# Designing a minibinder against an NTF2 family protein

How do you grip a surface where greasy side chains sit among acidic residues and loop backbone? That is the problem posed by this nuclear transport factor 2 (NTF2) family protein from Phycisphaerales. Burying its methionines and aromatics can pay, but polar groups buried alongside them need partners to replace the water they lose.

Target sequence: MSTTATPTPTSKPAFEMPPMSAEHKATEAVAKKLTEMIGARKNLDAIKELYADNAKHIEVMGGPGCDRITEGKSTLLQKAQQFHDSITIHGHTVGKPLVNGDQFLLPMSLDSTFNEGPMKGMRMNMQETALYTVKNGKISEAKFFYPGCGMDEK

Starting binder, 92 residues: SFGLPKQNLPPFSSPSGEPLSPEEMRRKMEEYERWARRELGIEETRLQRNFWRQLLRLAQEQGGSPEQLSALSKMLSFFEDFLEELEERARQ

Predicted structure:
């Protein structure tokens, strides 16, 4: 093993970023694990493993019998399974998480064809970003943002 | 799959995936409209209008069936009219 002497700064110290908080480091660990699992198409297992029992999903909008806010890991798993069974996946990507404090942003895409319902046979490539909140080492909330719902077109 | 929950699908699918009859489809559309009039303000109605507009455009681009295009057009028209109604009330 070699050793090197660290030069003493002579005129201006280099700027250093402050140390990450314990909260940030815990959040970063969850973000890395979630990103890895989604990239491996283990989306349902990620909910089982990484979500708090009372976690919730917040969507851009809801509908009759389809609440904008869904609470509870068991309900989230049921809805995720139903959605998974309703599509054929052509591509699913996950980007690099951006972590700050107890939250992280995660960009994702899903390119799929609907196998059922009034959009049956239609192919949609959806881009979204999710904002995850982490408490006690588990995901407590995910809020989803996707284009088309917040844009006004002429 | 995390970013595309079931509520991003149109509300006219059955739990089993079987096509809805014309009567079932009409009844679900009426339920949706009643729900919207009961629950939505201007901002939520604008989001719905934008959503149904996007779905109609997608179906037109991909050669959707006449039945698909008709259903999507009716939902879009409802939300366009309802949004205009709400915006007019807000100006008074």
């Amino acid at each position: 093993m070699s050793t090197t002497a660290t030069p003493t700064p002579t005129s201006k110290p280099a700027f250093e970023m402050p140390p990450m908080s314990a909260e940030h480091k815990a959040t970063e660990a969850v973000a890395k694990k979630l990103t890895e699992m989604i990239g491996a198409r283990k989306n349902l297992d990620a909910i089982k493993e990484l979500y708090a029992d009372n976690a919730k999903h917040i969507e851009v909008m809801g509908g009759p019998g389809c609440d904008r806010i869904t609470e509870g890991k068991s309900t989230l798993l049921q809805k995720a399974q139903q959605f998974h069974d309703s599509i054929t996946i052509h591509g699913h990507t996950v980007g690099k998480p951006l972590v700050n404090g107890d939250q992280f942003l995660l960009p994702m895409s899903l390119d799929s064809t609907f196998n059922e319902g009034p959009m049956k046979g239609m192919r949609m490539n959806m881009q979204e970003t999710a904002l995850y909140t982490v408490k006690n080492g588990k995901i407590s909330e995910a809020k989803f943002f996707y284009p088309g719902c917040g844009m006004d077109e002429k | 799959s995390f970013g595309l929950p079931k509520q991003n699908l149109p509300p006219f699918s059955s739990p089993s995936g079987e096509p809805l009859s014309p009567e079932e489809m009409r009844r679900k559309m009426e339920e949706y409209e009643r729900w919207a009039r009961r629950e939505l303000g201007i901002e939520e109605t604008r989001l719905q209008r934008n959503f149904w507009r996007q779905l109609l455009r997608l179906a037109q681009e991909q050669g959707g069936s006449p039945e698909q295009l008709s259903a999507l057009s009716k939902m879009l028209s409802f939300f366009e009219d309802f949004l205009e109604e709400l915006e007019e009330r807000a100006r008074q």

All structures and binding effects here are computed, not measured. Each design is built on the running best and compared with it. Mutations are always in the binder, and the residues they contact belong to the target.

## N50->P

Binder N50, in helix 3, packs against target C149 and hydrogen-bonds to the M151 backbone. The predicted effect of proline is strongly negative, so the starting binder remains the running best.

No reliable bound arrangement emerges, leaving no new contacts to inspect. Proline lacks a backbone NH and probably distorts a helix that supplies much of the interface.

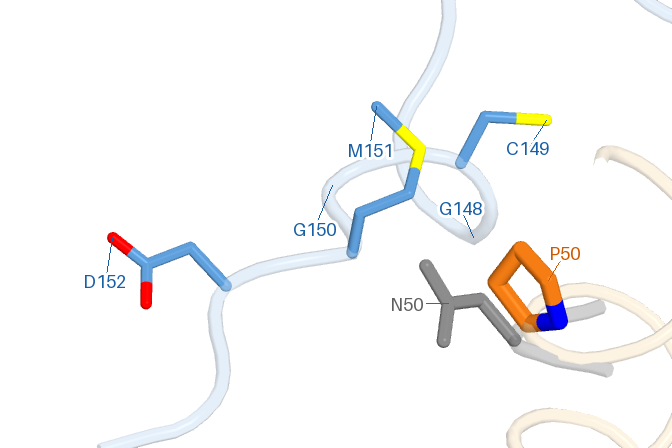
N50->P beside target G148 through D152, with the old side chain gray, the new one orange and target residues blue. In every panel, a dashed line is a polar contact in that particular model; the text follows the consensus of the predictions, so the two can differ.

## A71->F and K74->Y

Neither of these helix 4 residues makes a lasting target contact. Together, the mutations are expected to enhance affinity greatly, and this design becomes the running best.

F71 lies against target P118, while Y74 still has no stable partner. Binder L9 also gains target M119, although binder L4 and Q7 lose some packing. An aromatic face against a proline ring is a plausible source of the gain, but a contribution from Y74 cannot be excluded.

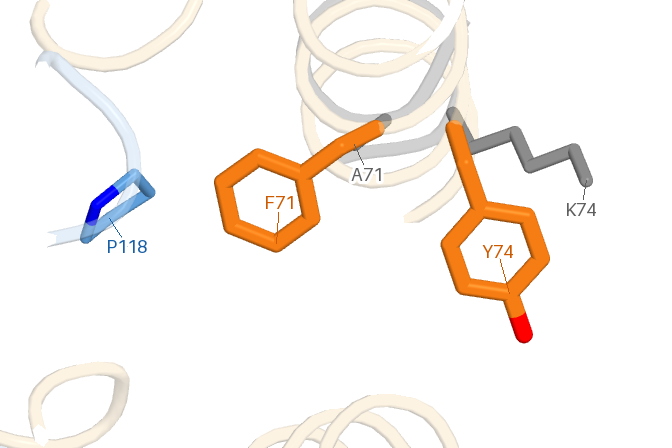
A71->F and K74->Y, shown with target P118.

## P10->K and R26->E

P10 in helix 1 rests on target C66, whereas R26 in helix 2 has no consistent target contact. The calculation favors the pair, and both carry forward in the running best.

K10 hydrogen-bonds to target Q82, and E26 stays off the interface. Binder F2 gains a backbone hydrogen bond to target E128, and binder L4 picks up M61 and Y146, while the salt bridge from binder R57 to E153 drops out. Removing proline may let the N-terminal segment settle better, though neither mutation is tested alone.

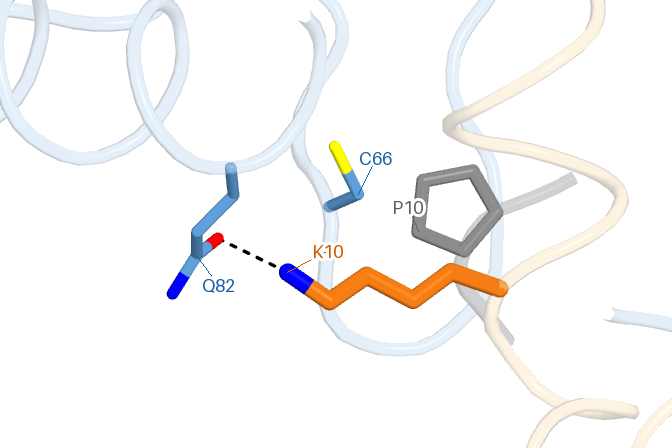
P10->K with target C66 and Q82.

## S13->R

Loop residue S13 only grazes target G117 and P118. Arginine is predicted to be tolerated, with essentially no change in binding, and is not kept.

R13 packs on target E116 and G117 and forms a salt bridge with E116. Perhaps the cost of desolvating the charges and ordering a long side chain cancels the attraction.

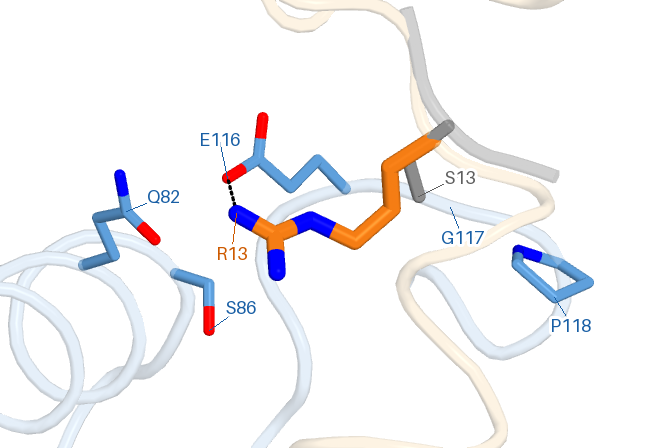
S13->R near target Q82, S86, E116, G117 and P118.

## L47->I

In the running best, L47 of helix 3 packs against target M61. The predicted effect of isoleucine is neutral, so leucine stays.

I47 keeps M61 and adds C149, while binder F2 loses its backbone bond to target E128. This patch seems to accept either of these similarly sized aliphatic side chains.

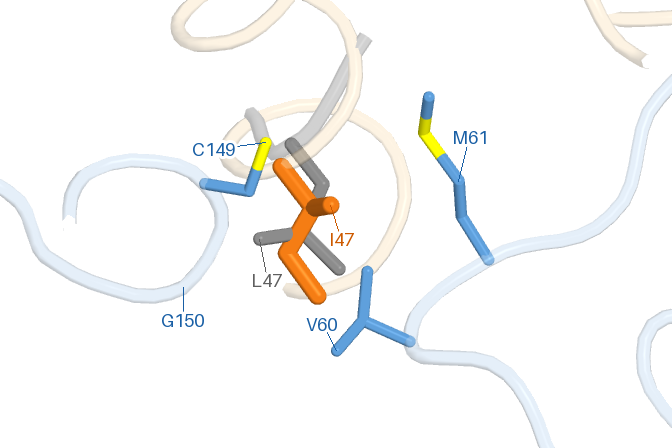
L47->I with target V60, M61, C149 and G150.

## K6->A and Q62->M

K6 in helix 1 packs on target F83 and S86 and forms a salt bridge with E116. Q62 in helix 3 lies against M122 and R123, hydrogen-bonding to the R123 backbone. The combination is predicted to diminish binding and is dropped.

A6 retains only F83, and M62 merely brushes R123. Alanine has little reach and methionine cannot reproduce an amide's hydrogen bonding, so either mutation could be responsible.

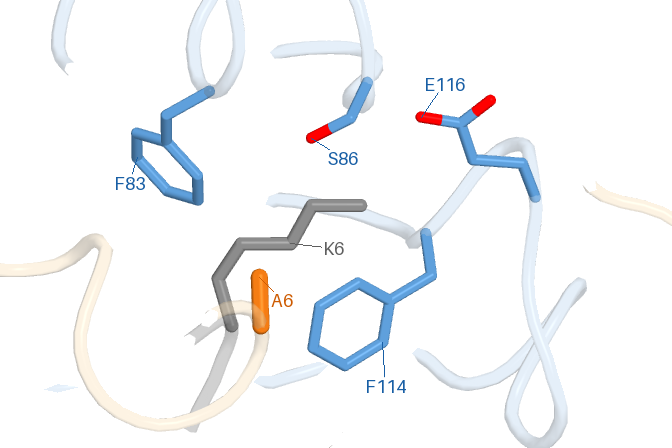
K6->A with target F83, S86, F114 and E116.

## K6->V and L55->A

K6 again starts with its contacts to target F83, S86 and E116, while L55 in helix 3 packs on M119. This design is disfavored by the calculation, leaving the running best unchanged.

V6 touches only F83. A55 still meets M119, but binder L72 loses that methionine. Thinner packing around M119 could explain the result, as could valine's short reach and modest helix propensity.

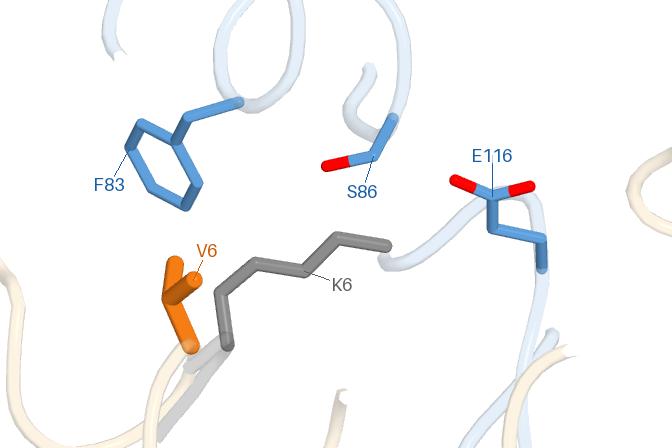
K6->V with target F83, S86 and E116.

## W35->Y and Q68->I

W35 in helix 2 covers target G62, G63 and P64. Q68 in helix 4 hydrogen-bonds to the backbone of P118 and K120. Replacing both is predicted to be severely damaging, and neither change is kept.

The binder shifts on the target. Y35 barely reaches target R68, I68 packs on M119 and M122, and binder S1 and F2 lose contacts. Tryptophan's broad face and glutamine's hydrogen bonds may both help position the binder, but their roles cannot be separated here.

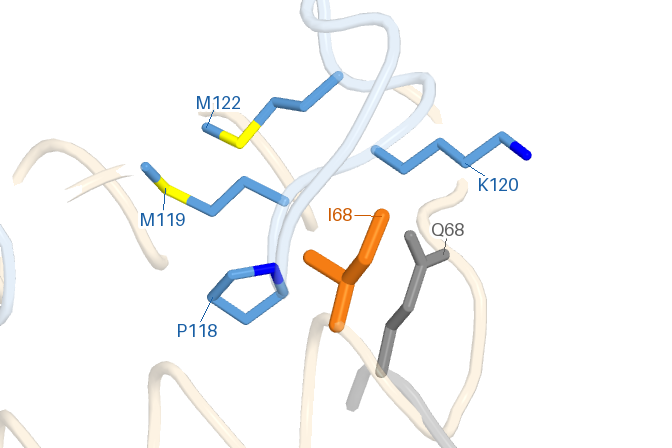
Q68->I with target P118, M119, K120 and M122.

## K6->Q

This time K6, with its packing on target F83 and S86 and its salt bridge to E116, is changed alone. Glutamine is predicted to be advantageous, giving a new running best.

Q6 packs on F83 and F114, and binder N50 gains a hydrogen bond to the target M151 backbone. A long, neutral side chain probably suits these aromatics better than a charged one. The salt bridge is evidently dispensable, so its loss alone is an unlikely explanation for the alanine and valine designs. Neither of those shorter residues reaches F114.

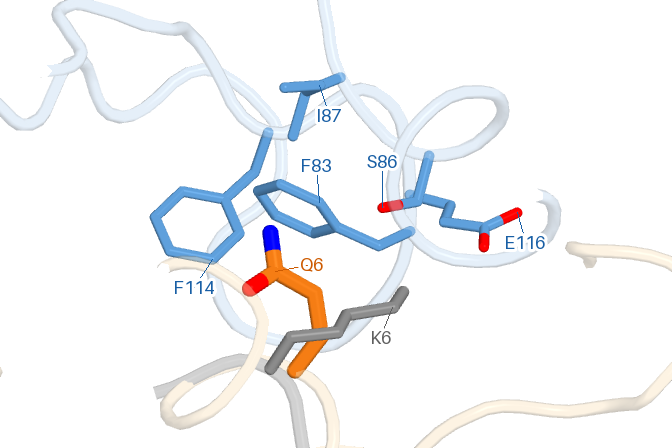
K6->Q with target F83, S86, I87, F114 and E116.

## L47->W and G64->W

L47 now packs on target M61 and M151, and loop residue G64 lightly touches M122. The two tryptophans are expected to reduce affinity sharply and are not carried forward.

W47 keeps only M61, while W64 lies on M119 and M122. Binder Q48 and N50 lose hydrogen bonds to the backbone of target G62 and M151, respectively. Tryptophan may be too bulky where isoleucine fits, or the binder's loop may need glycine's flexibility.

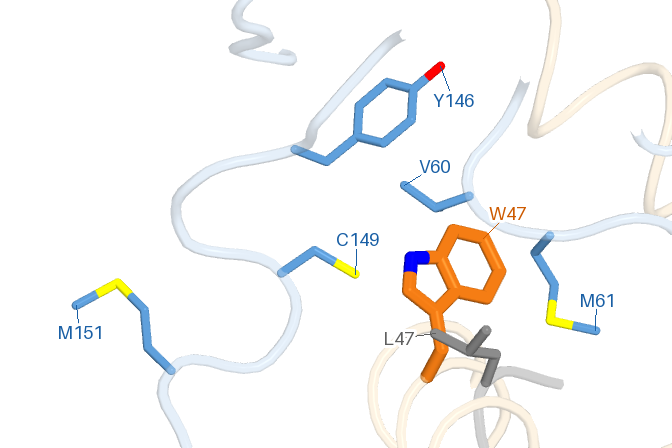
L47->W with target V60, M61, Y146, C149 and M151.

## F2->L and W35->T

F2, in the N-terminal loop, nestles among target F83, M108, S109, L110, M126 and E128, with a backbone hydrogen bond to E128. W35 covers G62 through P64. The predicted effect is strongly negative, and the running best stands.

The binder moves: L2 ends up against target I38 and N43, T35 has no stable contact, and binder S1 loses bonds to E59 and E128. Shrinking two aromatic side chains likely weakens the anchoring, though the share of each is unknown.

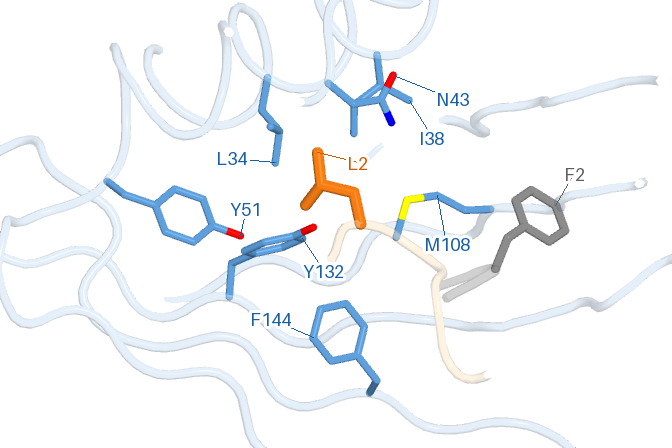
F2->L, with the old binder overlaid on the new pose, near target L34, I38, N43, Y51, M108, Y132 and F144.

## L4->F and R57->K

L4 in helix 1 packs on target E59, M61 and Y146. R57 in helix 3 has regained its salt bridge to E153 in the running best. The calculation shows no real preference for the pair, so it is not adopted.

F4 adds V60 and M151 to leucine's contacts, while K57 has no steady partner. Extra packing may offset the lost salt bridge, or both changes may matter little.

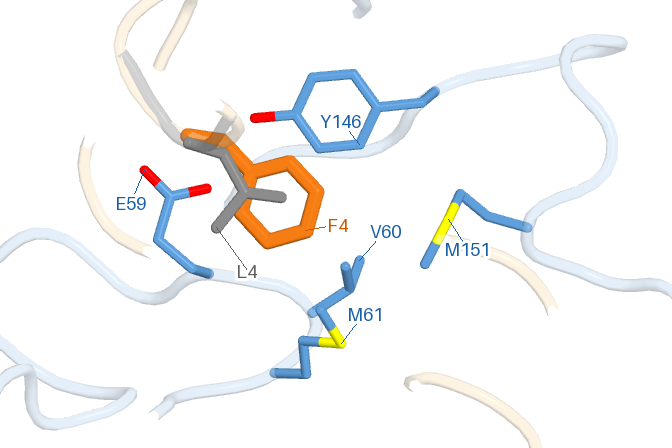
L4->F with target E59, V60, M61, Y146 and M151.

## S1->A

Terminal S1 makes backbone hydrogen bonds to target E59, E128 and Y146, packs on F144, and bonds to E59 through its side chain. Alanine is expected to leave affinity about the same, and serine stays.

A1 keeps everything but the side-chain bond. This suggests that the main chain does the useful work here.

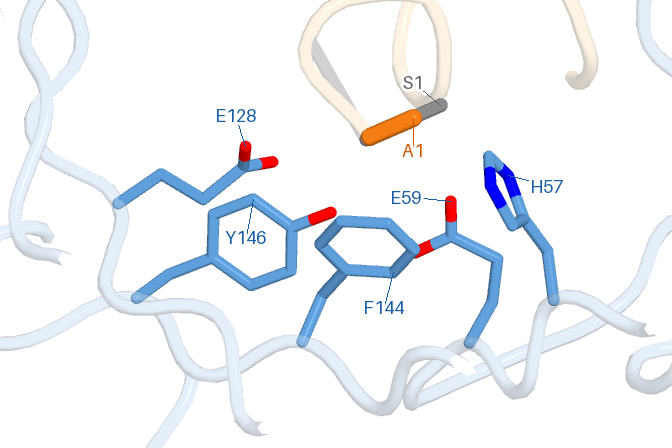
S1->A with target H57, E59, E128, F144 and Y146.

## N50->L

N50 now packs on target M151 and E153 and hydrogen-bonds to the backbone of both. Leucine is predicted to be tolerated without benefit, so the running best is unchanged.

L50 gives up those interactions and packs on C149. Since the hydrogen bonds appear replaceable, the earlier proline result more likely reflects damage to the helix.

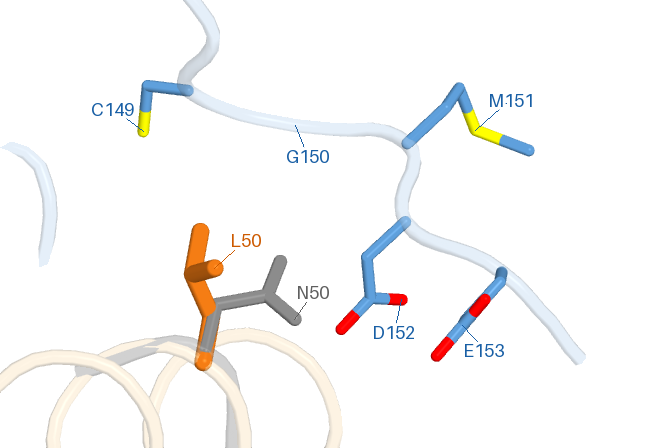
N50->L beside target C149 through E153.

## G3->L and Q68->W

G3 in helix 1 just brushes target F83, while Q68 bonds to the backbone of P118 and K120. These mutations are predicted to diminish binding greatly and are discarded.

L3 packs on K79 and F83, and W68 on P118 without glutamine's hydrogen bonds. Binder S1 and L4 lose interactions with target E59, hinting that leucine crowds the N-terminus. Both designs replacing Q68 fare much worse, but each includes another mutation.

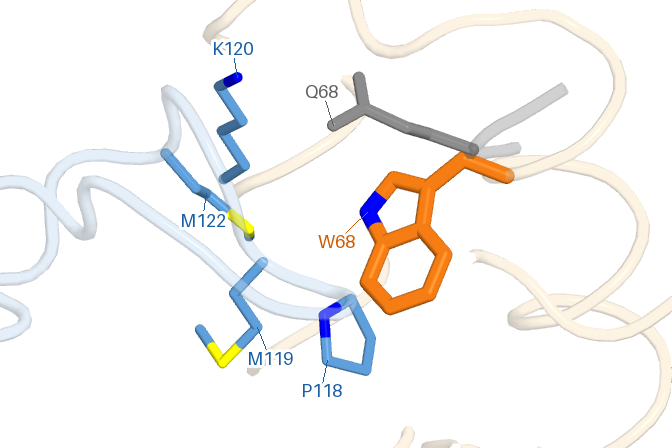
Q68->W with target P118, M119, K120 and M122.

## What this target wants

The overall best design carries K6->Q, P10->K, R26->E, A71->F and K74->Y. It has a confidently modelled interface and is predicted to bind far better than the start.

Final binder: SFGLPQQNLKPFSSPSGEPLSPEEMERKMEEYERWARRELGIEETRLQRNFWRQLLRLAQEQGGSPEQLSFLSYMLSFFEDFLEELEERARQ

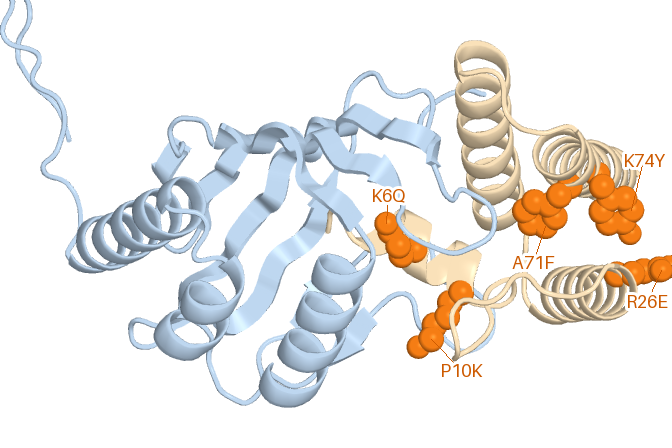
The final complex, with the target pale blue, the binder pale orange and side chains that differ from the start as orange spheres.

The predictions favor a closely fitted binder N-terminus: main-chain hydrogen bonds from position 1, aromatic F2 against target F83, M108 and L110, a hydrophobe at 4, and neutral Q6 against F83 and F114. Binder K10 belongs to a favored pair, although its bond to target Q82 does not persist in the final model.

Further along the binder, the models favor W35 over target G62 through P64, leucine or isoleucine at 47 against M61, F71 on P118, and L55 and L72 on M119. Binder Q62 and Q68 supply amides for the target's backbone. Much of this evidence comes from paired mutations, so individual requirements remain tentative.

The calculations argue against proline at binder position 50 and suggest caution about shrinking the aromatic anchors, replacing those two glutamines with hydrophobes, or adding bulk at 3, 47 or 64. A new salt bridge to target E116 brings no predicted gain.